The target was the bacterial regulatory protein RecX.

Target sequence: MENDAYKELSKQYSRRFGKIAVDKRFIMTEELKVAMAEQIEDDISNKPHRLIGQILLEKGWMTDEQIEIVLRELHNVDD

Starting nanobody, numbered sequentially along the chain: QVQLVESGGGLVQPGGRLRLSCAASGFSFKIIMMQWYRQSPGTERELVAAILVVSRPQDYGDSVKGRFTISRDNAKTTVYLEMNSLKPEDTATYYCSATIVTGSYWGRGTQVTVSS

Predicted structure:
């Protein structure tokens, strides 16, 4: 279902999302590294691709509210 | 009441062009990415084009590079697919998709038929 274009855009998003989440101290750098590695491992293993925020939610490392804060900042910076 | 509504499909001759639109409404969650997929009977759905709503990078499936362009309006509620140099192989139902943190939503599709 996914192809390289979708996954590549998702990886670009993950880097920017992650930087803001760490800067706001919602997660530690180590937690971001683990989540990004899991995203890559899912792709290598042909498992369904998850966006970085979904992985962080499922691990209990970010809340819905924290994710919303990061997304609002992403939209404000790029708009 | 999340909704994605595709429009702009139709019958066109080879070499022609069409512009598809996808209007997103009712999303209380921030949309991260929007995409166009297509599917012909008896085949799997194929990604045609995708665009990140933030920062605006975009990418395309190999079969449409150079011929199709994805774009979005400034309000981030509508995405477009400009299709040029259409071929019979482009005949398919085209679906819009919007991706939020936890998954994707899909429209009902619009038919594009390229035939003499």

Every structure and effect described here came from computational prediction of the interface, and none was measured.

The first round made the replacement P57V in CDR2, and the variant behaved as an improved binder in the prediction. Proline had rested against target Q12, whereas valine met target L9, a plausible partner for a small hydrophobic side chain. Elsewhere, binder F29 gained target R72 and H75, binder V101 gained target Q54, and binder K30 left target L71 and H75, so the benefit may have come partly from this wider adjustment. P57V became the baseline, the design on which further replacements were made.

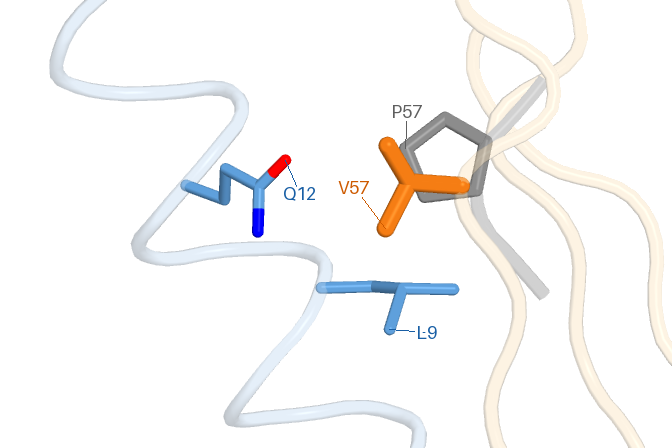
P57V is shown with target L9 and Q12, with the old side chain in gray, the new one in orange and target residues in blue. The close-ups each come from a single predicted structure, whose polar contacts are dashed; the text follows the consensus of the predictions, so the two can differ.

Upon F29Q in CDR1, the complex was predicted to form far less readily. The phenylalanine ring had lain along a target helix, against E68, L71, R72 and H75, but the glutamine variant could not be placed reliably. A flexible polar amide was probably a poor substitute for that broad nonpolar surface. The baseline kept F29.

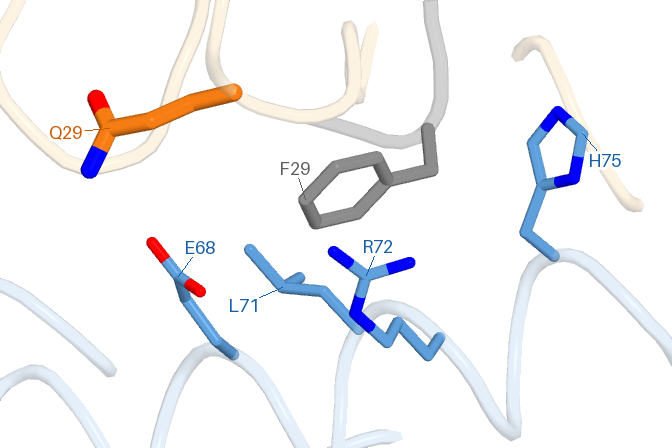
F29Q is laid onto the earlier design's pose beside target E68, L71, R72 and H75.

For S55N in CDR2, the takeaway was that predicted binding deteriorated. Serine had only grazed target R16, and asparagine grazed both R16 and D78 without forming a firm interaction. Such marginal contacts did not explain the loss, and S55 stayed.

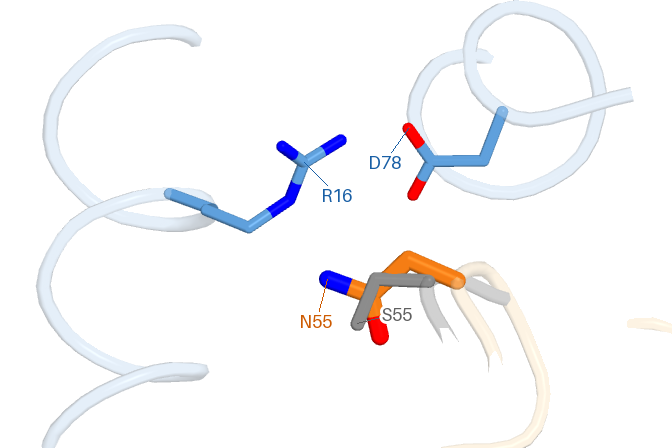
S55N is shown with target R16 and D78.

When S104T was introduced in CDR3, the computed verdict for binding was impairment. Serine had made no consistent contact with RecX, while threonine, larger by a methyl group, just reached target Y6. That faint contact offered no clear reason for the decline, and the replacement was dropped.

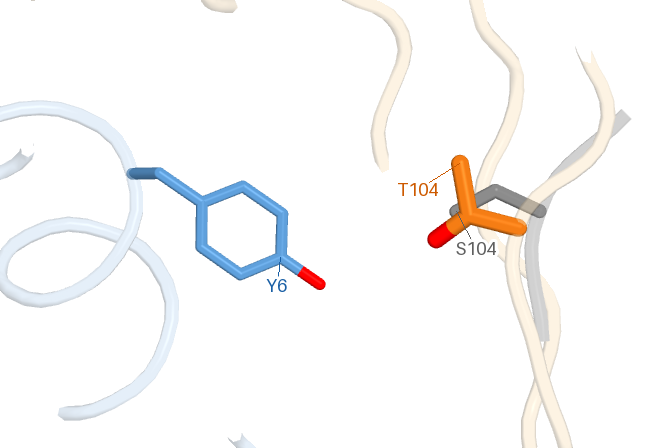
S104T is shown near target Y6.

Variant T99I, also in CDR3, was modelled as a severely compromised binder. Threonine had sat against L51 in a target loop, and with isoleucine no dependable arrangement of the complex emerged. Although a leucine neighbor might seem to invite more hydrophobic bulk, the position may have needed threonine's smaller size, its hydroxyl group or both. T99 was retained.

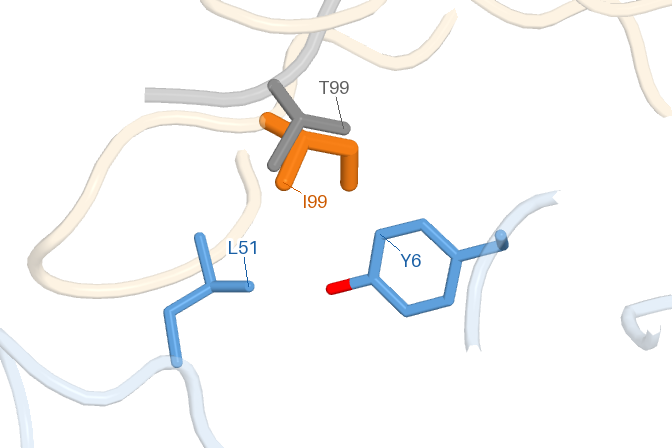
T99I is shown with target Y6 and L51.

Upon the paired CDR2 replacements V54A and Q58S, the complex was predicted to form more readily. Valine had pressed on target L74, whereas alanine only skimmed L74, H75 and D79. Position 58 stayed in marginal contact with target L9. Shortening these side chains may have let the loop settle more comfortably, but the contacts showed no obvious gain, and neither replacement could be credited alone. Both joined P57V in the baseline.

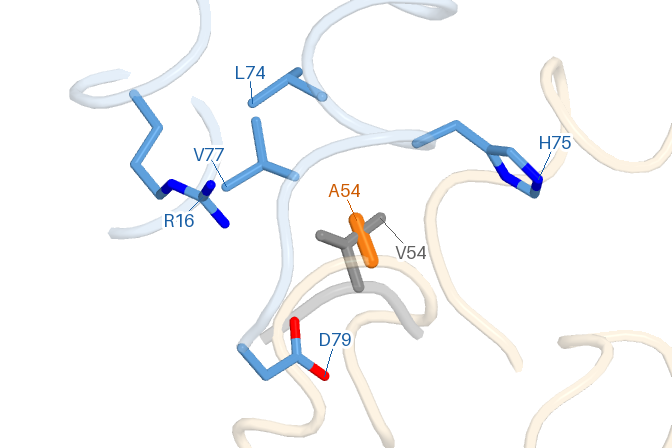
V54A is shown with target R16, L74, H75, V77 and D79.

The next round combined S55V in CDR2 with T99V in CDR3, and predicted binding deteriorated sharply. V55 made fuller contact with target R16 than serine had, and V99 kept target L51 while adding Y6. However, binder framework residue L47 lost its own contact with target Y6, so new packing came with the loss of old. The result fitted a preference for threonine at 99, although S55V could also have been responsible. Neither was kept.

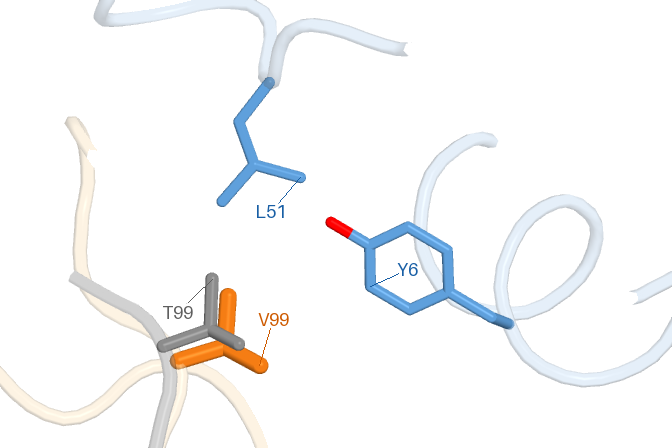
T99V is shown with target Y6 and L51.

With R56P in CDR2, the verdict for modelled binding was severe impairment. Arginine had lain against target D79, while proline had no lasting contact. The salt bridge from binder framework R72 to target D79 also disappeared. In CDR1, F29 left target R72 and H75 as binder K30 moved onto target L71 and H75. Losing a positive charge beside the aspartate was a likely cause, perhaps compounded by proline's constraint on the backbone. The baseline kept R56.

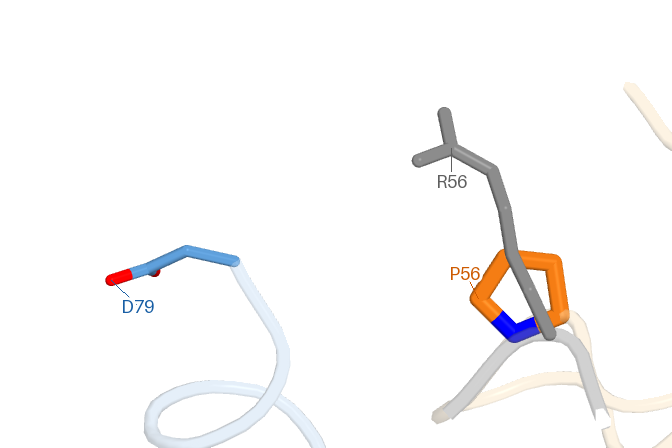
R56P is shown with target D79.

The variant carrying I32W in CDR1 and D59G in CDR2 behaved as a much poorer binder in the prediction. I32 had fitted among target Y13, L51 and L71, and D59 had leaned on target A5 and L9, but the variant had no trustworthy placement. Tryptophan may have overfilled a hydrophobic recess, or glycine may have removed packing and loosened the backbone. The two effects could not be separated, and both replacements were discarded.

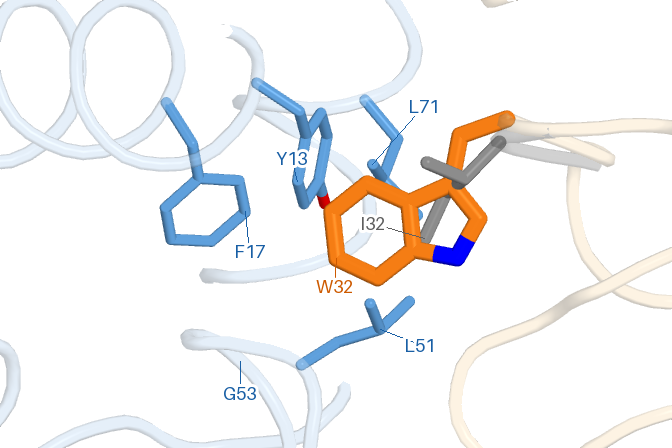
I32W is laid onto the earlier design's pose among target Y13, F17, L51, G53 and L71.

Upon K30F in CDR1, the complex was predicted to form about as readily as before. Lysine had formed a salt bridge with target E68, which phenylalanine gave up while spreading over E68, L71, R72 and H75. Its binder neighbor F29 lost target E68, R72 and H75, suggesting that the two rings competed for one surface. Gains elsewhere, including a salt bridge from binder K76 to target D79, brought no net advantage, so K30 stayed.

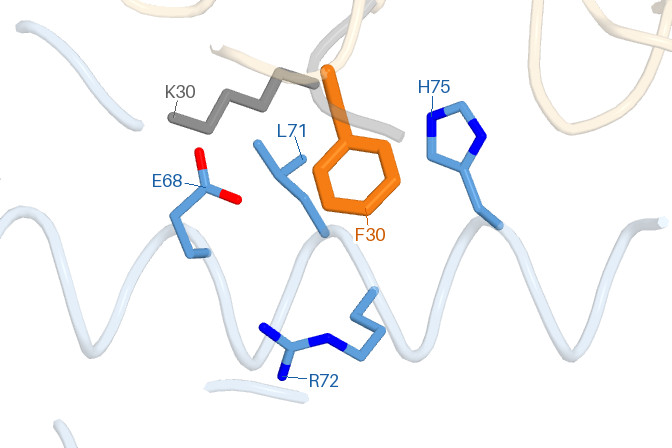
K30F is shown with target E68, L71, R72 and H75.

The takeaway for I51F in CDR2 was a steep fall in predicted binding. Isoleucine had scarcely reached target L9, yet phenylalanine left the binder without a reliable position on RecX. So slight a contact could not account for this, though the larger ring may have disturbed the nanobody's own packing beneath the loop. I51 was retained.

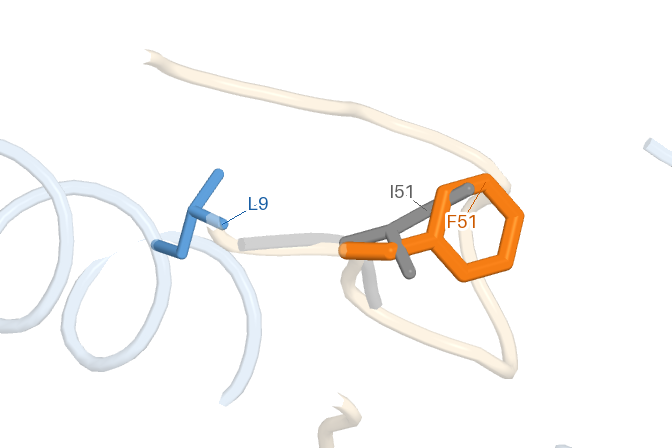
I51F is laid onto the earlier design's pose near target L9.

When K30I in CDR1 and T99V in CDR3 were introduced together, computed binding was greatly impaired. I30 traded the salt bridge with target E68 for packing against L71, R72 and H75, while binder F29 lost the latter two. V99 still met target L51, but binder V101 lost target Q54. Since K30F had been tolerated and every variant lacking T99 had fared badly, suspicion fell on T99V, although it was never tested alone. The baseline was unchanged.

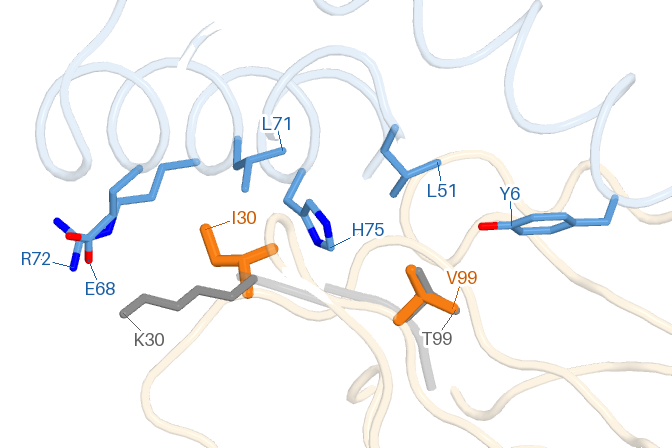
K30I and T99V are shown with target Y6, L51, E68, L71, R72 and H75.

Variant R56D in CDR2 was predicted to be a badly compromised binder. Aspartate did not keep arginine's contact with target D79, and the salt bridge from binder R72 to that residue was again lost. Binder F29 shifted from target R72 and H75 toward D64. Charge repulsion may have contributed, but the similar result with proline pointed to the missing arginine as the shared problem. R56 stayed.

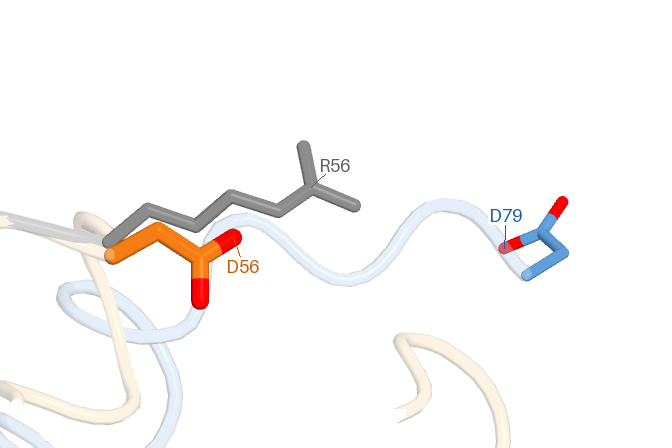
R56D is shown with target D79.

Upon M33A in CDR1, the complex was expected to form far less readily. Methionine had stretched across Y6, L9 and S10 on the target's N-terminal helix, and the alanine variant yielded no credible pose. A lone methyl group presumably could not fill that space. The replacement was not carried forward.

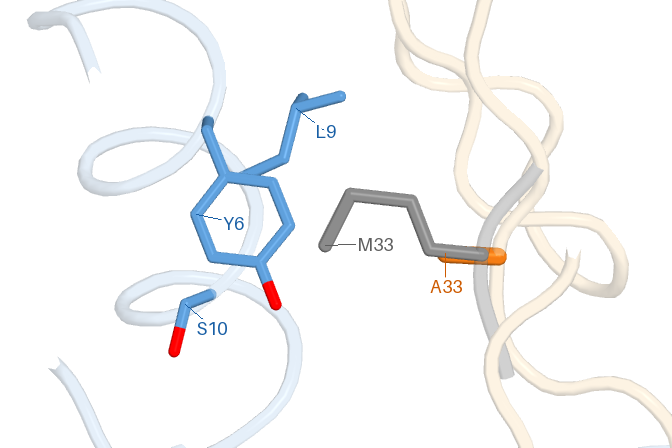
M33A is laid onto the earlier design's pose beside target Y6, L9 and S10.

For M33I in CDR1 together with I100D in CDR3, the takeaway was that predicted binding deteriorated greatly. In the baseline, M33 had covered target Y6, L9 and S10, while I100 had only brushed target L51. The variant's placement was too uncertain to assign contacts. Branched isoleucine may have lacked methionine's reach and flexibility, or aspartate may have put a charge in nonpolar surroundings. Neither cause was isolated, and neither replacement was kept.

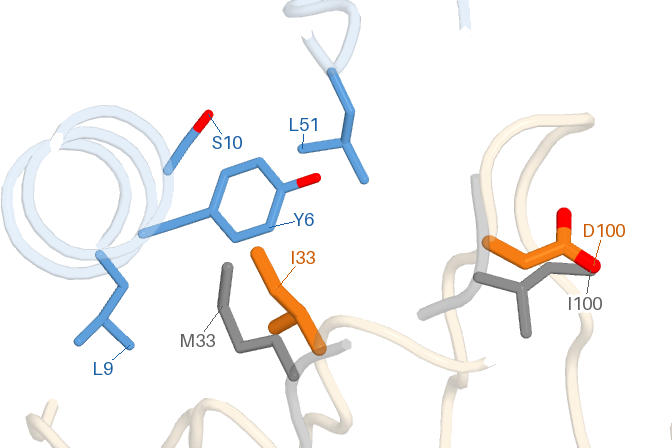
M33I and I100D are shown with target Y6, L9, S10 and L51.

With V101Q in CDR3, the computed verdict for binding was essentially no change. Valine had nestled against target G53, Q54 and I67. Glutamine still met G53 and formed hydrogen bonds to target Y13 and the backbone of G53 and Q54, but it lost I67. The new bonds may only have repaid the lost packing and the cost of stripping water from the amide. V101 remained in the baseline.

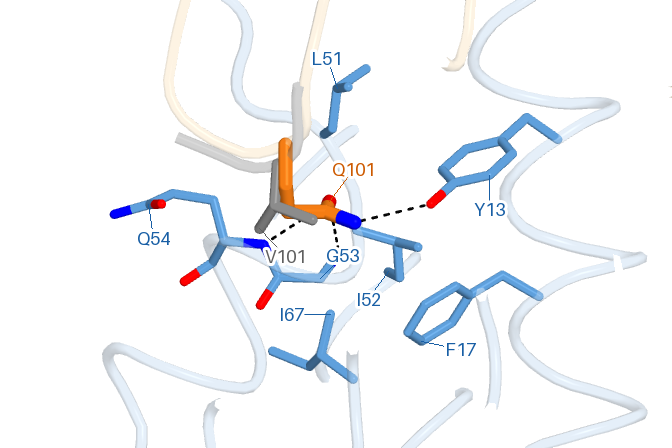
V101Q is shown with target Y13, F17, L51, I52, G53, Q54 and I67.

Variant M33Y in CDR1 behaved as a far weaker binder in the model. Methionine's fit against target Y6, L9 and S10 gave way to a complex with no well-defined pose. Together with the alanine and isoleucine variants, this suggested that the site depended on a long, slender, flexible side chain, which a rigid ring could not imitate. M33 stayed.

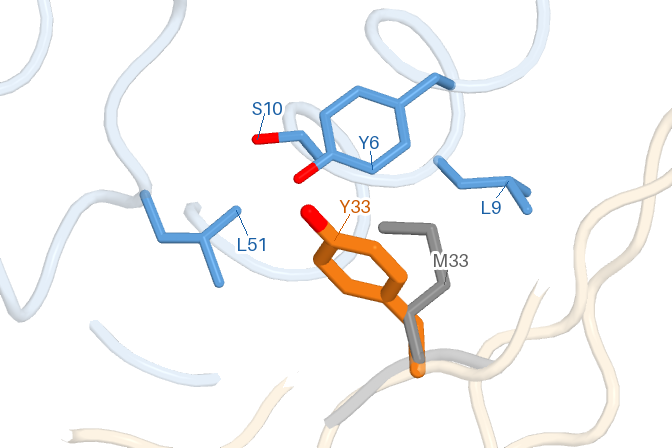
M33Y is laid onto the earlier design's pose beside target Y6, L9, S10 and L51.

Upon F29L in CDR1 and R56N in CDR2, the complex was predicted to form much less readily. Leucine merely grazed target E68, where phenylalanine had covered E68, L71, R72 and H75. N56 lost target D79, as did binder R72, and binder K76 lost its packing and backbone hydrogen bond with target H75. Binder K30 picked up target L71 and R72, evidently without compensating. Both positions had been sensitive on their own, so either replacement could have done the damage, and neither was adopted.

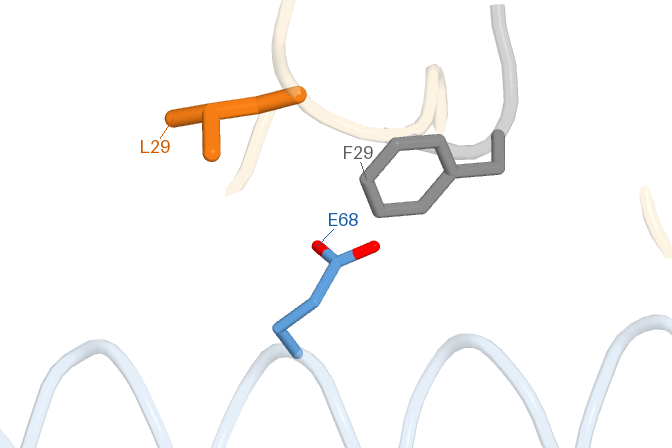
F29L is shown near target E68, with the old binder laid onto the new pose.

The best design overall carried P57V, V54A and Q58S. Its predicted binding was far better than that of the starting nanobody, and its interface was modelled with confidence.

Final sequence: QVQLVESGGGLVQPGGRLRLSCAASGFSFKIIMMQWYRQSPGTERELVAAILVASRVSDYGDSVKGRFTISRDNAKTTVYLEMNSLKPEDTATYYCSATIVTGSYWGRGTQVTVSS

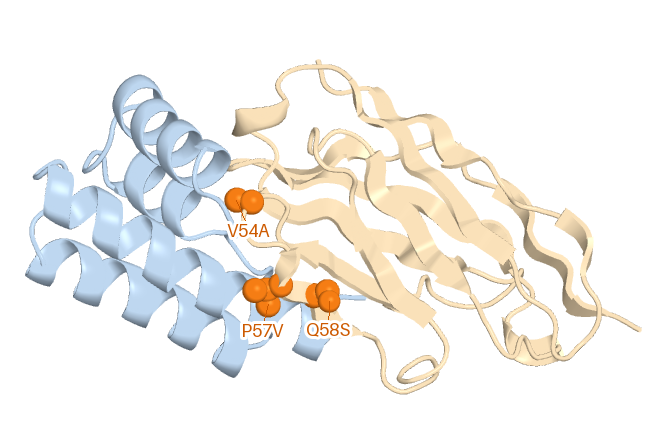
The whole final complex is shown with the target in pale blue, the binder in pale orange and the side chains that differ from the start as orange spheres.

Taken together, the predictions favored a binder with closely fitted, largely hydrophobic side chains. On the target's N-terminal helix, they favored flexible methionine at binder position 33 against Y6, L9 and S10, and valine at 57 against L9, supported by binder Q35, L47, L52 and D59. Around target L51, the preferred binder residues were isoleucine at 32 and small, polar threonine at 99. The target helix from E68 to H75 was best served by an aromatic ring at binder position 29, with framework K76 also holding target H75. Acidic target D79 called for arginine at binder position 56, alongside the salt bridge from framework R72.

In CDR2, small side chains at 54 and 58 were favored as a pair, and serine was best left at 55. Binder positions 30 and 101 offered some freedom, accepting phenylalanine and glutamine respectively without predicted gain. The predictions argued against replacing binder F29, M33 or R56, against adding bulk at 51, 99 or 104, and against pursuing new contacts that displaced those a neighboring residue already made.